# Designing a minibinder for a DUF5063 protein

How do you hold on to a helical surface where greasy side chains sit among charged ones? Covering the hydrocarbon can pay, but stripping water from a charge without offering it a partner is costly. That is the problem posed by this DUF5063 domain-containing protein from Porphyromonadaceae.

Target sequence: MKETNAGSVYSPELIEFATVGVKFCALVEQAAAHRTTDFIDKASKVLPLLYLKTALLPPYEYSEEVDFVEEYITEESYEQVRSAVESLLGSYDSFLDARHSDMQYSDTPVGASIGECLADVYQQVGNLLGVVRQSNDRAIPQAIGRCLTYFGEYWGNRLLAAAGALHELRYSEVYRTWEEEERAED

Starting binder, 69 residues: EEDEEDEEDEEEENENSFFNPDDFLYKLAKKAVKSENDDDDEDIEELAEKLYKALLKYLEEFDEELGLD

A model of the two together, with the target as the first chain:
């Protein structure tokens, strides 16, 4: 009786995630090459799709104590993405986190950075894609499990925070002003 | 000494950009097809090219449906 994952390692869910994920990673790696309005428009659309495709991944188990999963995104690559997005968005990179927490008597919103949120997502997505691309197939279930564990604990919220901030920029008066300026520069 | 004779060098590892979507999707398609087909190399290449083109169409339809372009 052969319980094999060989055919299911490249499930439709993984393939769709990887297709959307590689587009996202390329987008943020090349943030400096985009017009600001183009980047905001594309990111605001790809992030919700990436969230969905991540949530649909097979829920493999992961234990930090016994499983080793390679990491491919270096601190240098993380910082390059973070700084490229920050440079593109300028002062609009900073936002107040839309999640409110009334934990005690504090109602103070938490300052956040779109570039940091996107770099956090990039690191996690890129680490899974790196395993898919470069490691043997046996590592893929553990890499999915790790990715999903941290998605639930950490970077899913970062993704949603960036998507919310980008949504507000996308439908703002300043976005319309940028569109007019970019048309005048053409 | 282990340079080697892999058929393809790691050309895509020479850039600062870690991800090139076309290269990534082609390799993904090839690995996915190989995982389900064991014995026939020529069929594997043809199937991998078909899957790769389907993934490119998926991205194009995604862009059109979402108005990204």
């Amino acid at each position: 009786m052969k319980e094999t994952n060989a055919g299911s390692v490249y499930s439709p869910e993984l393939i769709e995630f990887a297709t959307v994920g590689v587009k996202f990673c390329a987008l943020v790696e090349q943030a400096a090459a985009h017009r600001t309005t183009d980047f905001i428009d594309k990111a605001s659309k790809v992030l919700p799709l990436l969230y969905l495709k991540t949530a649909l991944l097979p829920p493999y188990e992961y234990s930090e104590e016994v499983d080793f999963v390679e990491e491919y995104i270096t601190e240098e690559s993380y910082e390059q993405v973070r700084s490229a997005v920050e440079s593109l968005l300028g002062s609009y990179d900073s936002f107040l986190d839309a999640r409110h927490s009334d934990m005690q008597y504090s109602d103070t919103p938490v300052g956040a950075s779109i570039g940091e949120c996107l770099a956090d997502v990039y690191q996690q997505v890129g680490n899974l894609l790196g395993v898919v691309r470069q490691s043997n197939d046996r590592a893929i279930p553990q890499a999915i499990g790790r990715c999903l564990t941290y998605f639930g604990e950490y970077w899913g919220n970062r993704l949603l925070a960036a998507a919310g901030a980008l949504h507000e920029l996308r439908y703002s008066e300043v976005y319309r002003t940028w569109e007019e300026e970019e048309r005048a520069e053409d | 000494e282990e340079d080697e004779e892999d058929e393809e060098d790691e050309e895509e590892e020479n850039e600062n950009s870690f991800f090139n979507p076309d290269d990534f999707l082609y390799k993904l398609a090839k690995k996915a097809v190989k995982s389900e087909n064991d014995d026939d190399d020529e069929d594997i290449e043809e199937l991998a090219e078909k899957l790769y083109k389907a993934l490119l169409k998926y991205l194009e339809e995604f862009d059109e449906e979402l108005g990204l372009d």

Every structure and effect here comes from computational prediction, and nothing is measured. Each mutant is built on the best design so far and compared with it.

## 1. A32G

Per the model, A32G probably impairs recognition of the target. Ala32, in the binder's first helix, rests against target Tyr10, whereas the mutant has no reliable pose. Glycine removes the methyl group and favors helices less, and either could matter.

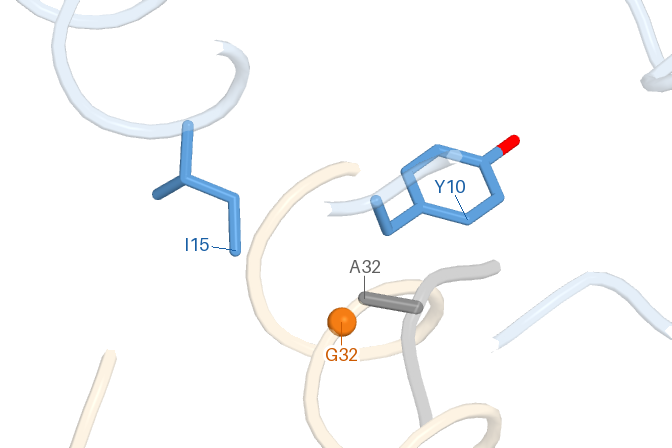
A32G near target Tyr10 and Ile15, with the old side chain gray, the new one orange and target residues blue. Throughout, dashed lines are the polar contacts of just the one model drawn; only those that persist from model to model count as bonds in the text.

## 2. D69N

With D69N, binding is expected to stay level. Neither side chain at the binder's last position keeps a steady target contact, so its charge seems unimportant.

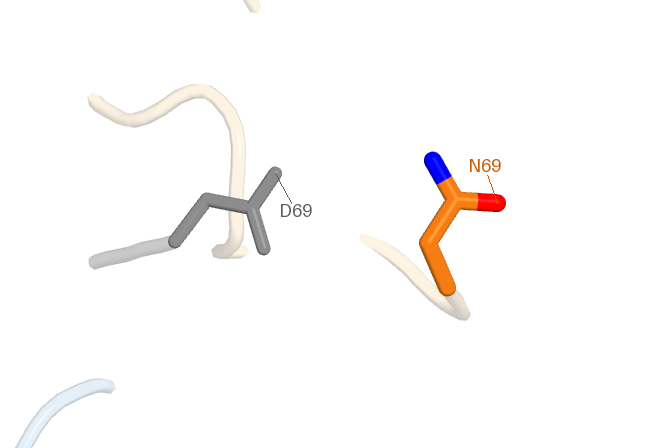
D69N, with the old binder laid onto the new pose and no target residue close enough to draw.

## 3. S35W and Y58P

The binder takes S35W and Y58P, and its predicted grip loosens. Binder Ser35 had packed against target Tyr10, while binder Tyr58 only grazed Thr19, Val20 and Lys53. No dependable pose remains. Tryptophan might crowd the interface, or proline might disrupt the second helix.

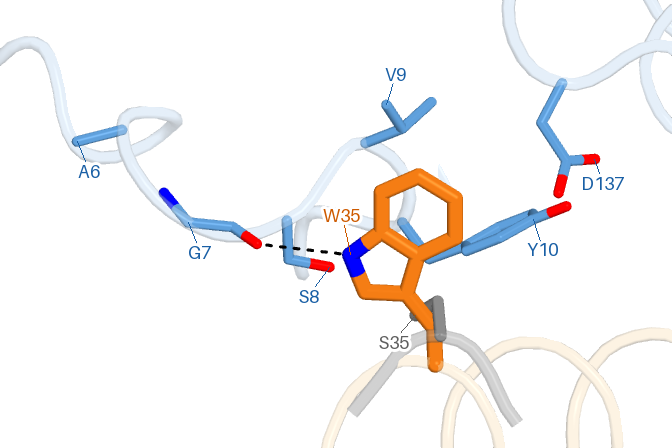
S35W beside target residues Ala6 through Tyr10 and Asp137.

## 4. L59A

According to the model, L59A probably leaves recognition intact. Leu59, in the binder's second helix, packs against target Thr19, which alanine hardly reaches. Leucine's contact apparently contributes little. None of these swaps is kept.

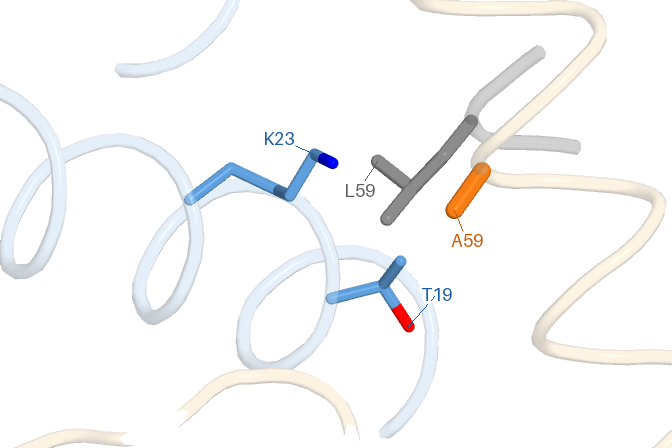
L59A near target Thr19 and Lys23.

## 5. N20H

Once N20H is in, binding is expected to increase, and the swap is carried forward. Neither residue at this binder loop position touches the target consistently, so the contacts don't explain the gain.

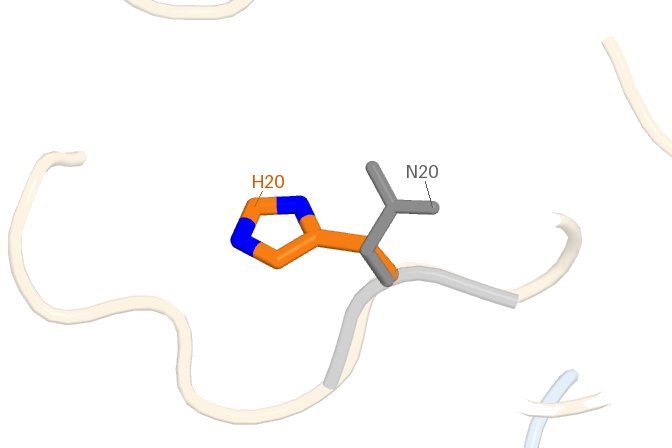
N20H, with no target residue near enough to draw.

## 6. E13L and L68K

E13L and L68K together weaken the predicted grip, and both are dropped. Binder position 13 has no steady contact before or after, and lysine loses Leu68's faint touch on target Lys23. Repulsion from the target's lysines is conceivable, but neither swap is isolated.

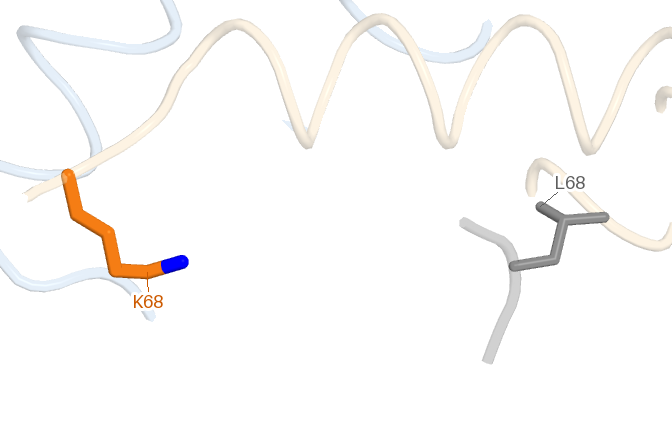
L68K, with the old binder laid onto the new pose and no target residue within drawing range.

## 7. F18L and A32I

Per the model, F18L with A32I probably enhances recognition, and both stay. In the binder's loop, Leu18 gives up phenylalanine's packing on target Tyr72 but keeps the backbone hydrogen bonds to Glu29 and Arg133. Binder Ile32 reaches target Ile15 as well as Tyr10. More hydrocarbon here would fit glycine's poor showing, though the credit belongs to the pair.

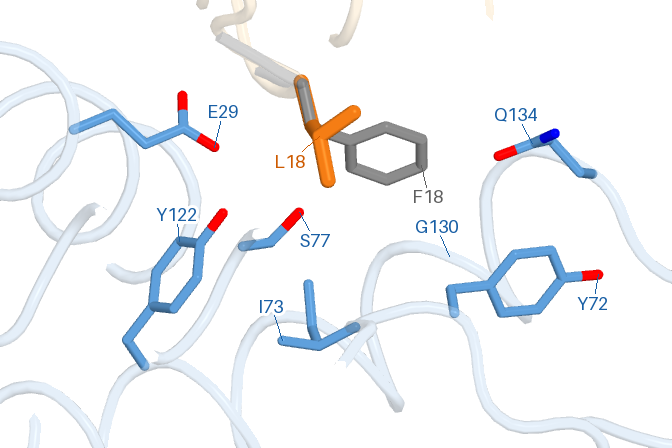
F18L among target residues including Glu29, Tyr72 and Ile73.

## 8. L18R and L55W

With L18R and L55W, binding is expected to fall below the best design so far. Binder Trp55 packs on target Ile15, which leucine only brushed, and hydrogen-bonds to Thr19. Binder Arg18, however, loses the backbone bonds to target Glu29 and Arg133. Loosening the loop may outweigh the new contacts, and neither swap is kept.

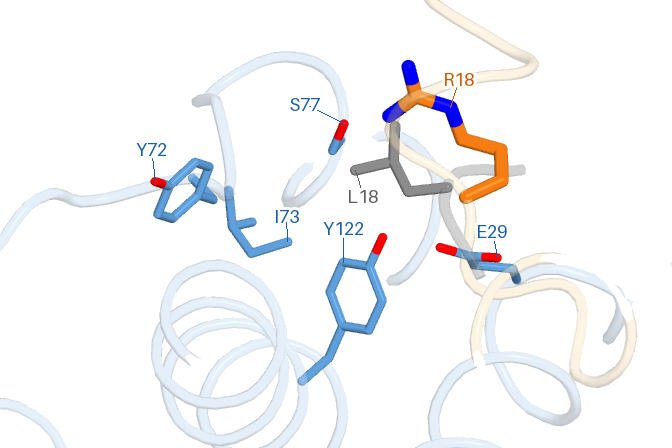
L18R near target Glu29, Tyr72, Ile73, Ser77 and Tyr122.

## 9. S17M

S17M leaves the predicted grip as it was and is not retained. Serine in the binder's loop skims target Glu29 and Gln30, while methionine packs on both and on Ala26. Binder Phe19 loses target Tyr122, perhaps offsetting that gain.

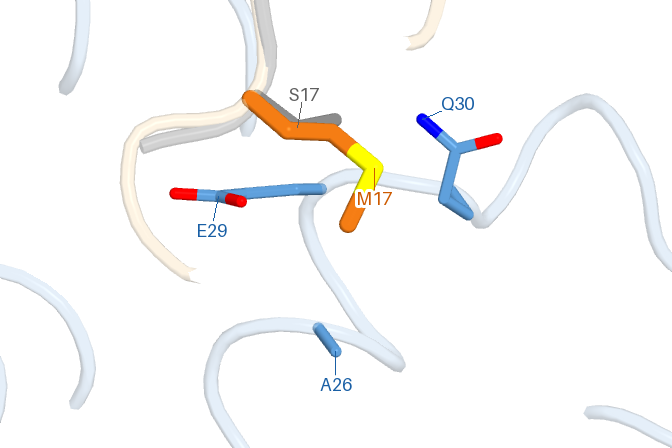
S17M beside target Ala26, Glu29 and Gln30.

## 10. F62Q and L68I

The model suggests that F62Q with L68I improves recognition, so both carry forward. Binder Phe62 lay against target Lys23 and Leu49; glutamine keeps Leu49 and hydrogen-bonds to Lys23. Binder Ile68 retains target Lys42 but gives up leucine's contacts with Lys23 and Val46. A polar partner plausibly suits Lys23, although the swaps aren't separated.

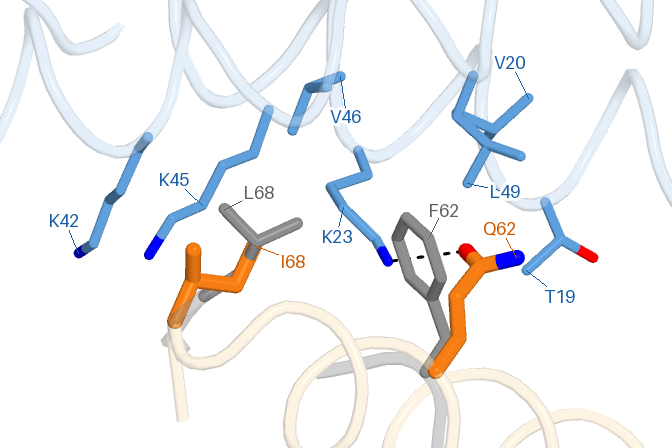
F62Q and L68I near target residues including Lys23, Lys42, Val46 and Leu49.

## 11. F19R and G67W

Once F19R and G67W are added, binding is expected to drop sharply, and both are discarded. Binder Phe19 nestles among target Val22, Cys25, Glu29, Ile73, Tyr122, Gly126, Leu129 and Arg133. Arginine leaves most of that pocket, touching Gln30 and forming a salt bridge with Glu29, and the pose shifts. Binder Trp67 gains packing on target Lys23, Lys42 and Val46, but the emptied, largely hydrophobic pocket probably matters more.

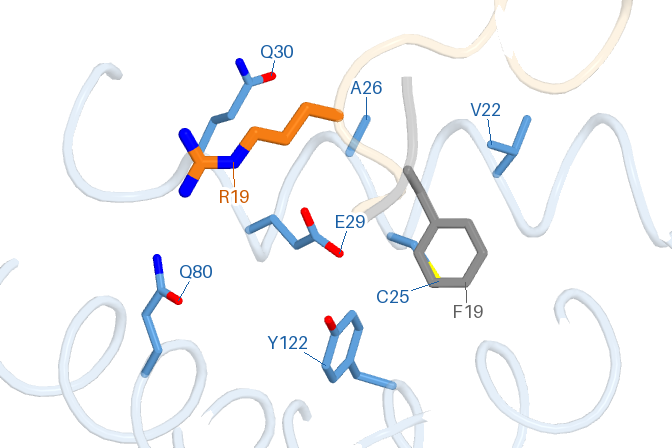
F19R near target residues including Val22, Cys25, Glu29 and Gln30.

## 12. K31L and D63Y

K31L and D63Y greatly loosen the predicted grip and are set aside. Binder Lys31 forms a salt bridge with target Asp137 and hydrogen-bonds to the backbone of Val132 and Ser135; leucine can do neither. Binder Tyr63 trades aspartate's salt bridge with target Lys23 for packing and a hydrogen bond to Thr19. Losing either charge pair could be responsible.

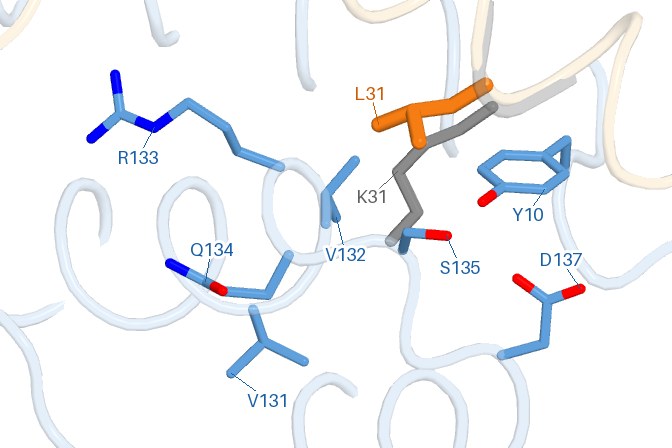
K31L near target Tyr10, Val131 through Ser135, and Asp137.

## 13. F19Y and F24M

Per the model, F19Y with F24M probably impairs recognition severely, and neither stays. No trustworthy pose emerges. Tyrosine's hydroxyl may not suit binder Phe19's pocket, while flexible methionine may poorly replace binder Phe24's ring against target Ala18, Val22, Leu129 and Arg133.

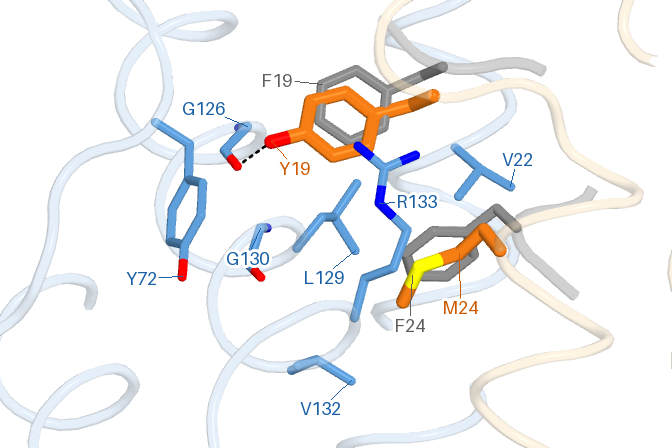
F19Y and F24M with target residues including Val22, Leu129 and Arg133.

## 14. L59Y

With L59Y, binding is expected to rise, making this the best design so far. Binder Leu59 reached only target Thr19. Tyrosine also packs on Val22 and Lys23 and makes a hydrogen bond involving backbone with Lys23. This fits the alanine result: leucine had little to lose, while a larger ring seems to reach useful surface.

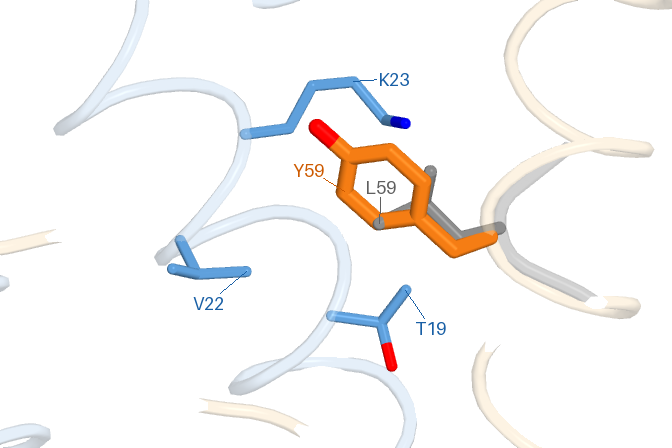
L59Y against target Thr19, Val22 and Lys23.

## 15. L28D

The binder takes L28D, and its predicted grip weakens drastically, so leucine stays. Leu28, in the binder's first helix, packs against target Tyr10, and aspartate yields no credible pose. Burying a carboxylate against this hydrophobic patch is the likely cost.

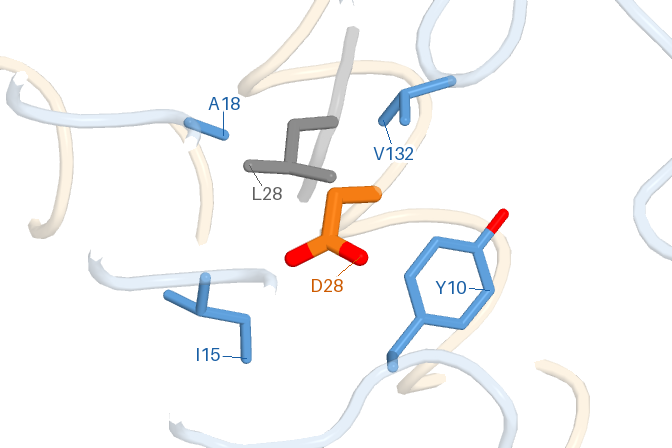
L28D laid onto the earlier design's pose, near target Tyr10, Ile15, Ala18 and Val132.

## 16. K31R and D69N

By the model's estimate, K31R with D69N probably leaves recognition intact, and neither is adopted. Binder Arg31 preserves lysine's bonds to target Asp137, Val132 and Ser135, and hydrogen-bonds to Tyr10 instead of packing on it. Binder position 69 still lacks steady contact. Either long, positive side chain seems to serve at 31.

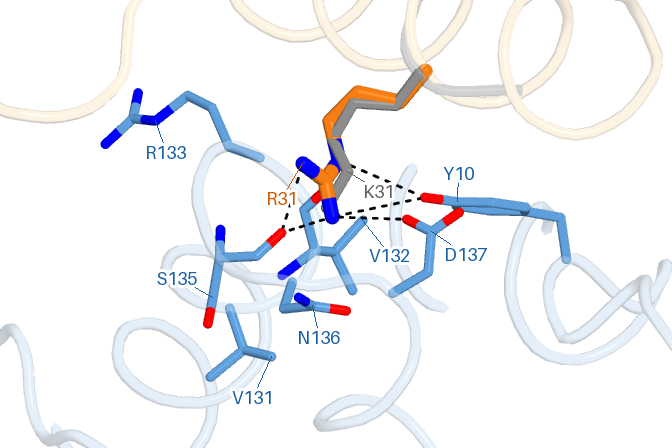
K31R near target residues including Tyr10, Val132, Ser135 and Asp137.

## 17. D69N

With D69N alone, binding is expected to match the best design so far, and aspartate stays. The binder's tail again finds no lasting partner with either residue.

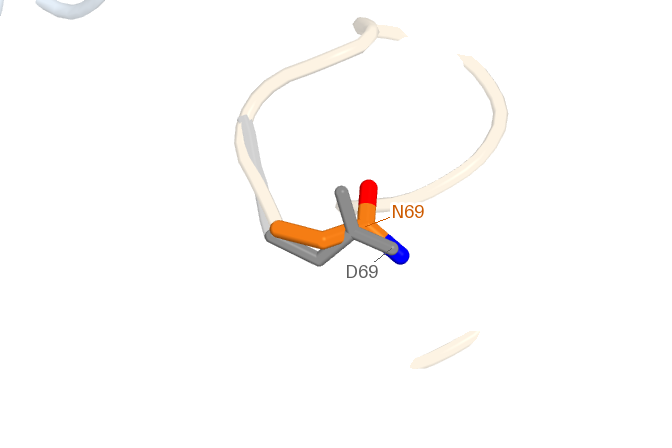
D69N, with no target residue close enough to show.

## 18. Y58V

Y58V keeps the predicted grip unchanged and is left out. Binder Tyr58 packs on target Glu16 and Thr19, while valine makes no steady contact, so that packing looks dispensable.

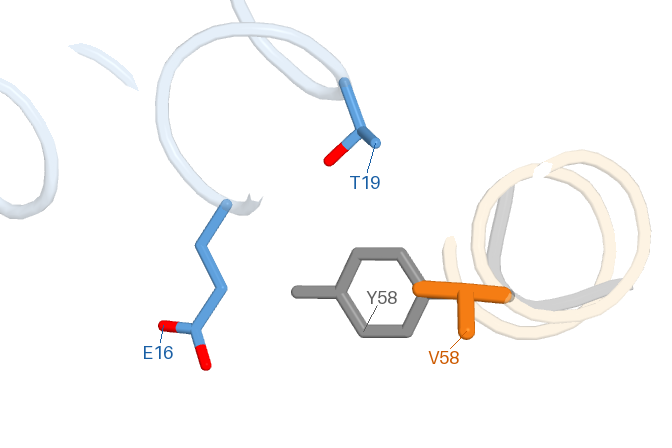
Y58V near target Glu16 and Thr19.

## What this target wants

The best design overall is mutant 14, carrying F18L, N20H, A32I, L59Y, F62Q and L68I. It is predicted to bind far better than the start, with a confidently modelled interface.

Final sequence: EEDEEDEEDEEEENENSLFHPDDFLYKLAKKIVKSENDDDDEDIEELAEKLYKALLKYYEEQDEELGID

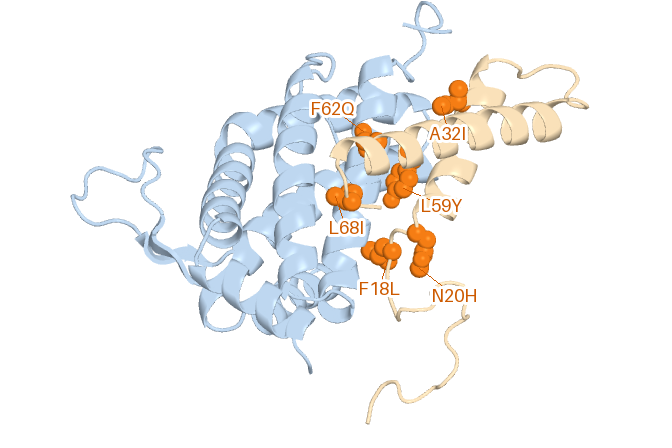
The final complex, with the target pale blue, the binder pale orange and side chains that differ from the start as orange spheres.

The predictions favor a hydrophobic center: binder Phe19 in the pocket by target Val22 and Leu129, Phe24 alongside, and Leu28 and Ile32 against target Tyr10. They also favor a large ring at binder position 59, spanning target Thr19 to Lys23, and a loop whose backbone bonds to target Glu29 and Arg133.

Around that center, they favor polar partners: lysine or arginine at binder position 31 for target Asp137, and Gln62 and Asp63 for target Lys23. Binder His20 helps for unclear reasons, while positions 17, 58 and 69 tolerate the swaps tested alone.

The clearest things to avoid are aspartate at binder position 28 and glycine at 32. Paired swaps also caution against replacing Phe19 or Phe24, putting proline in the second helix, or trading salt bridges for extra packing.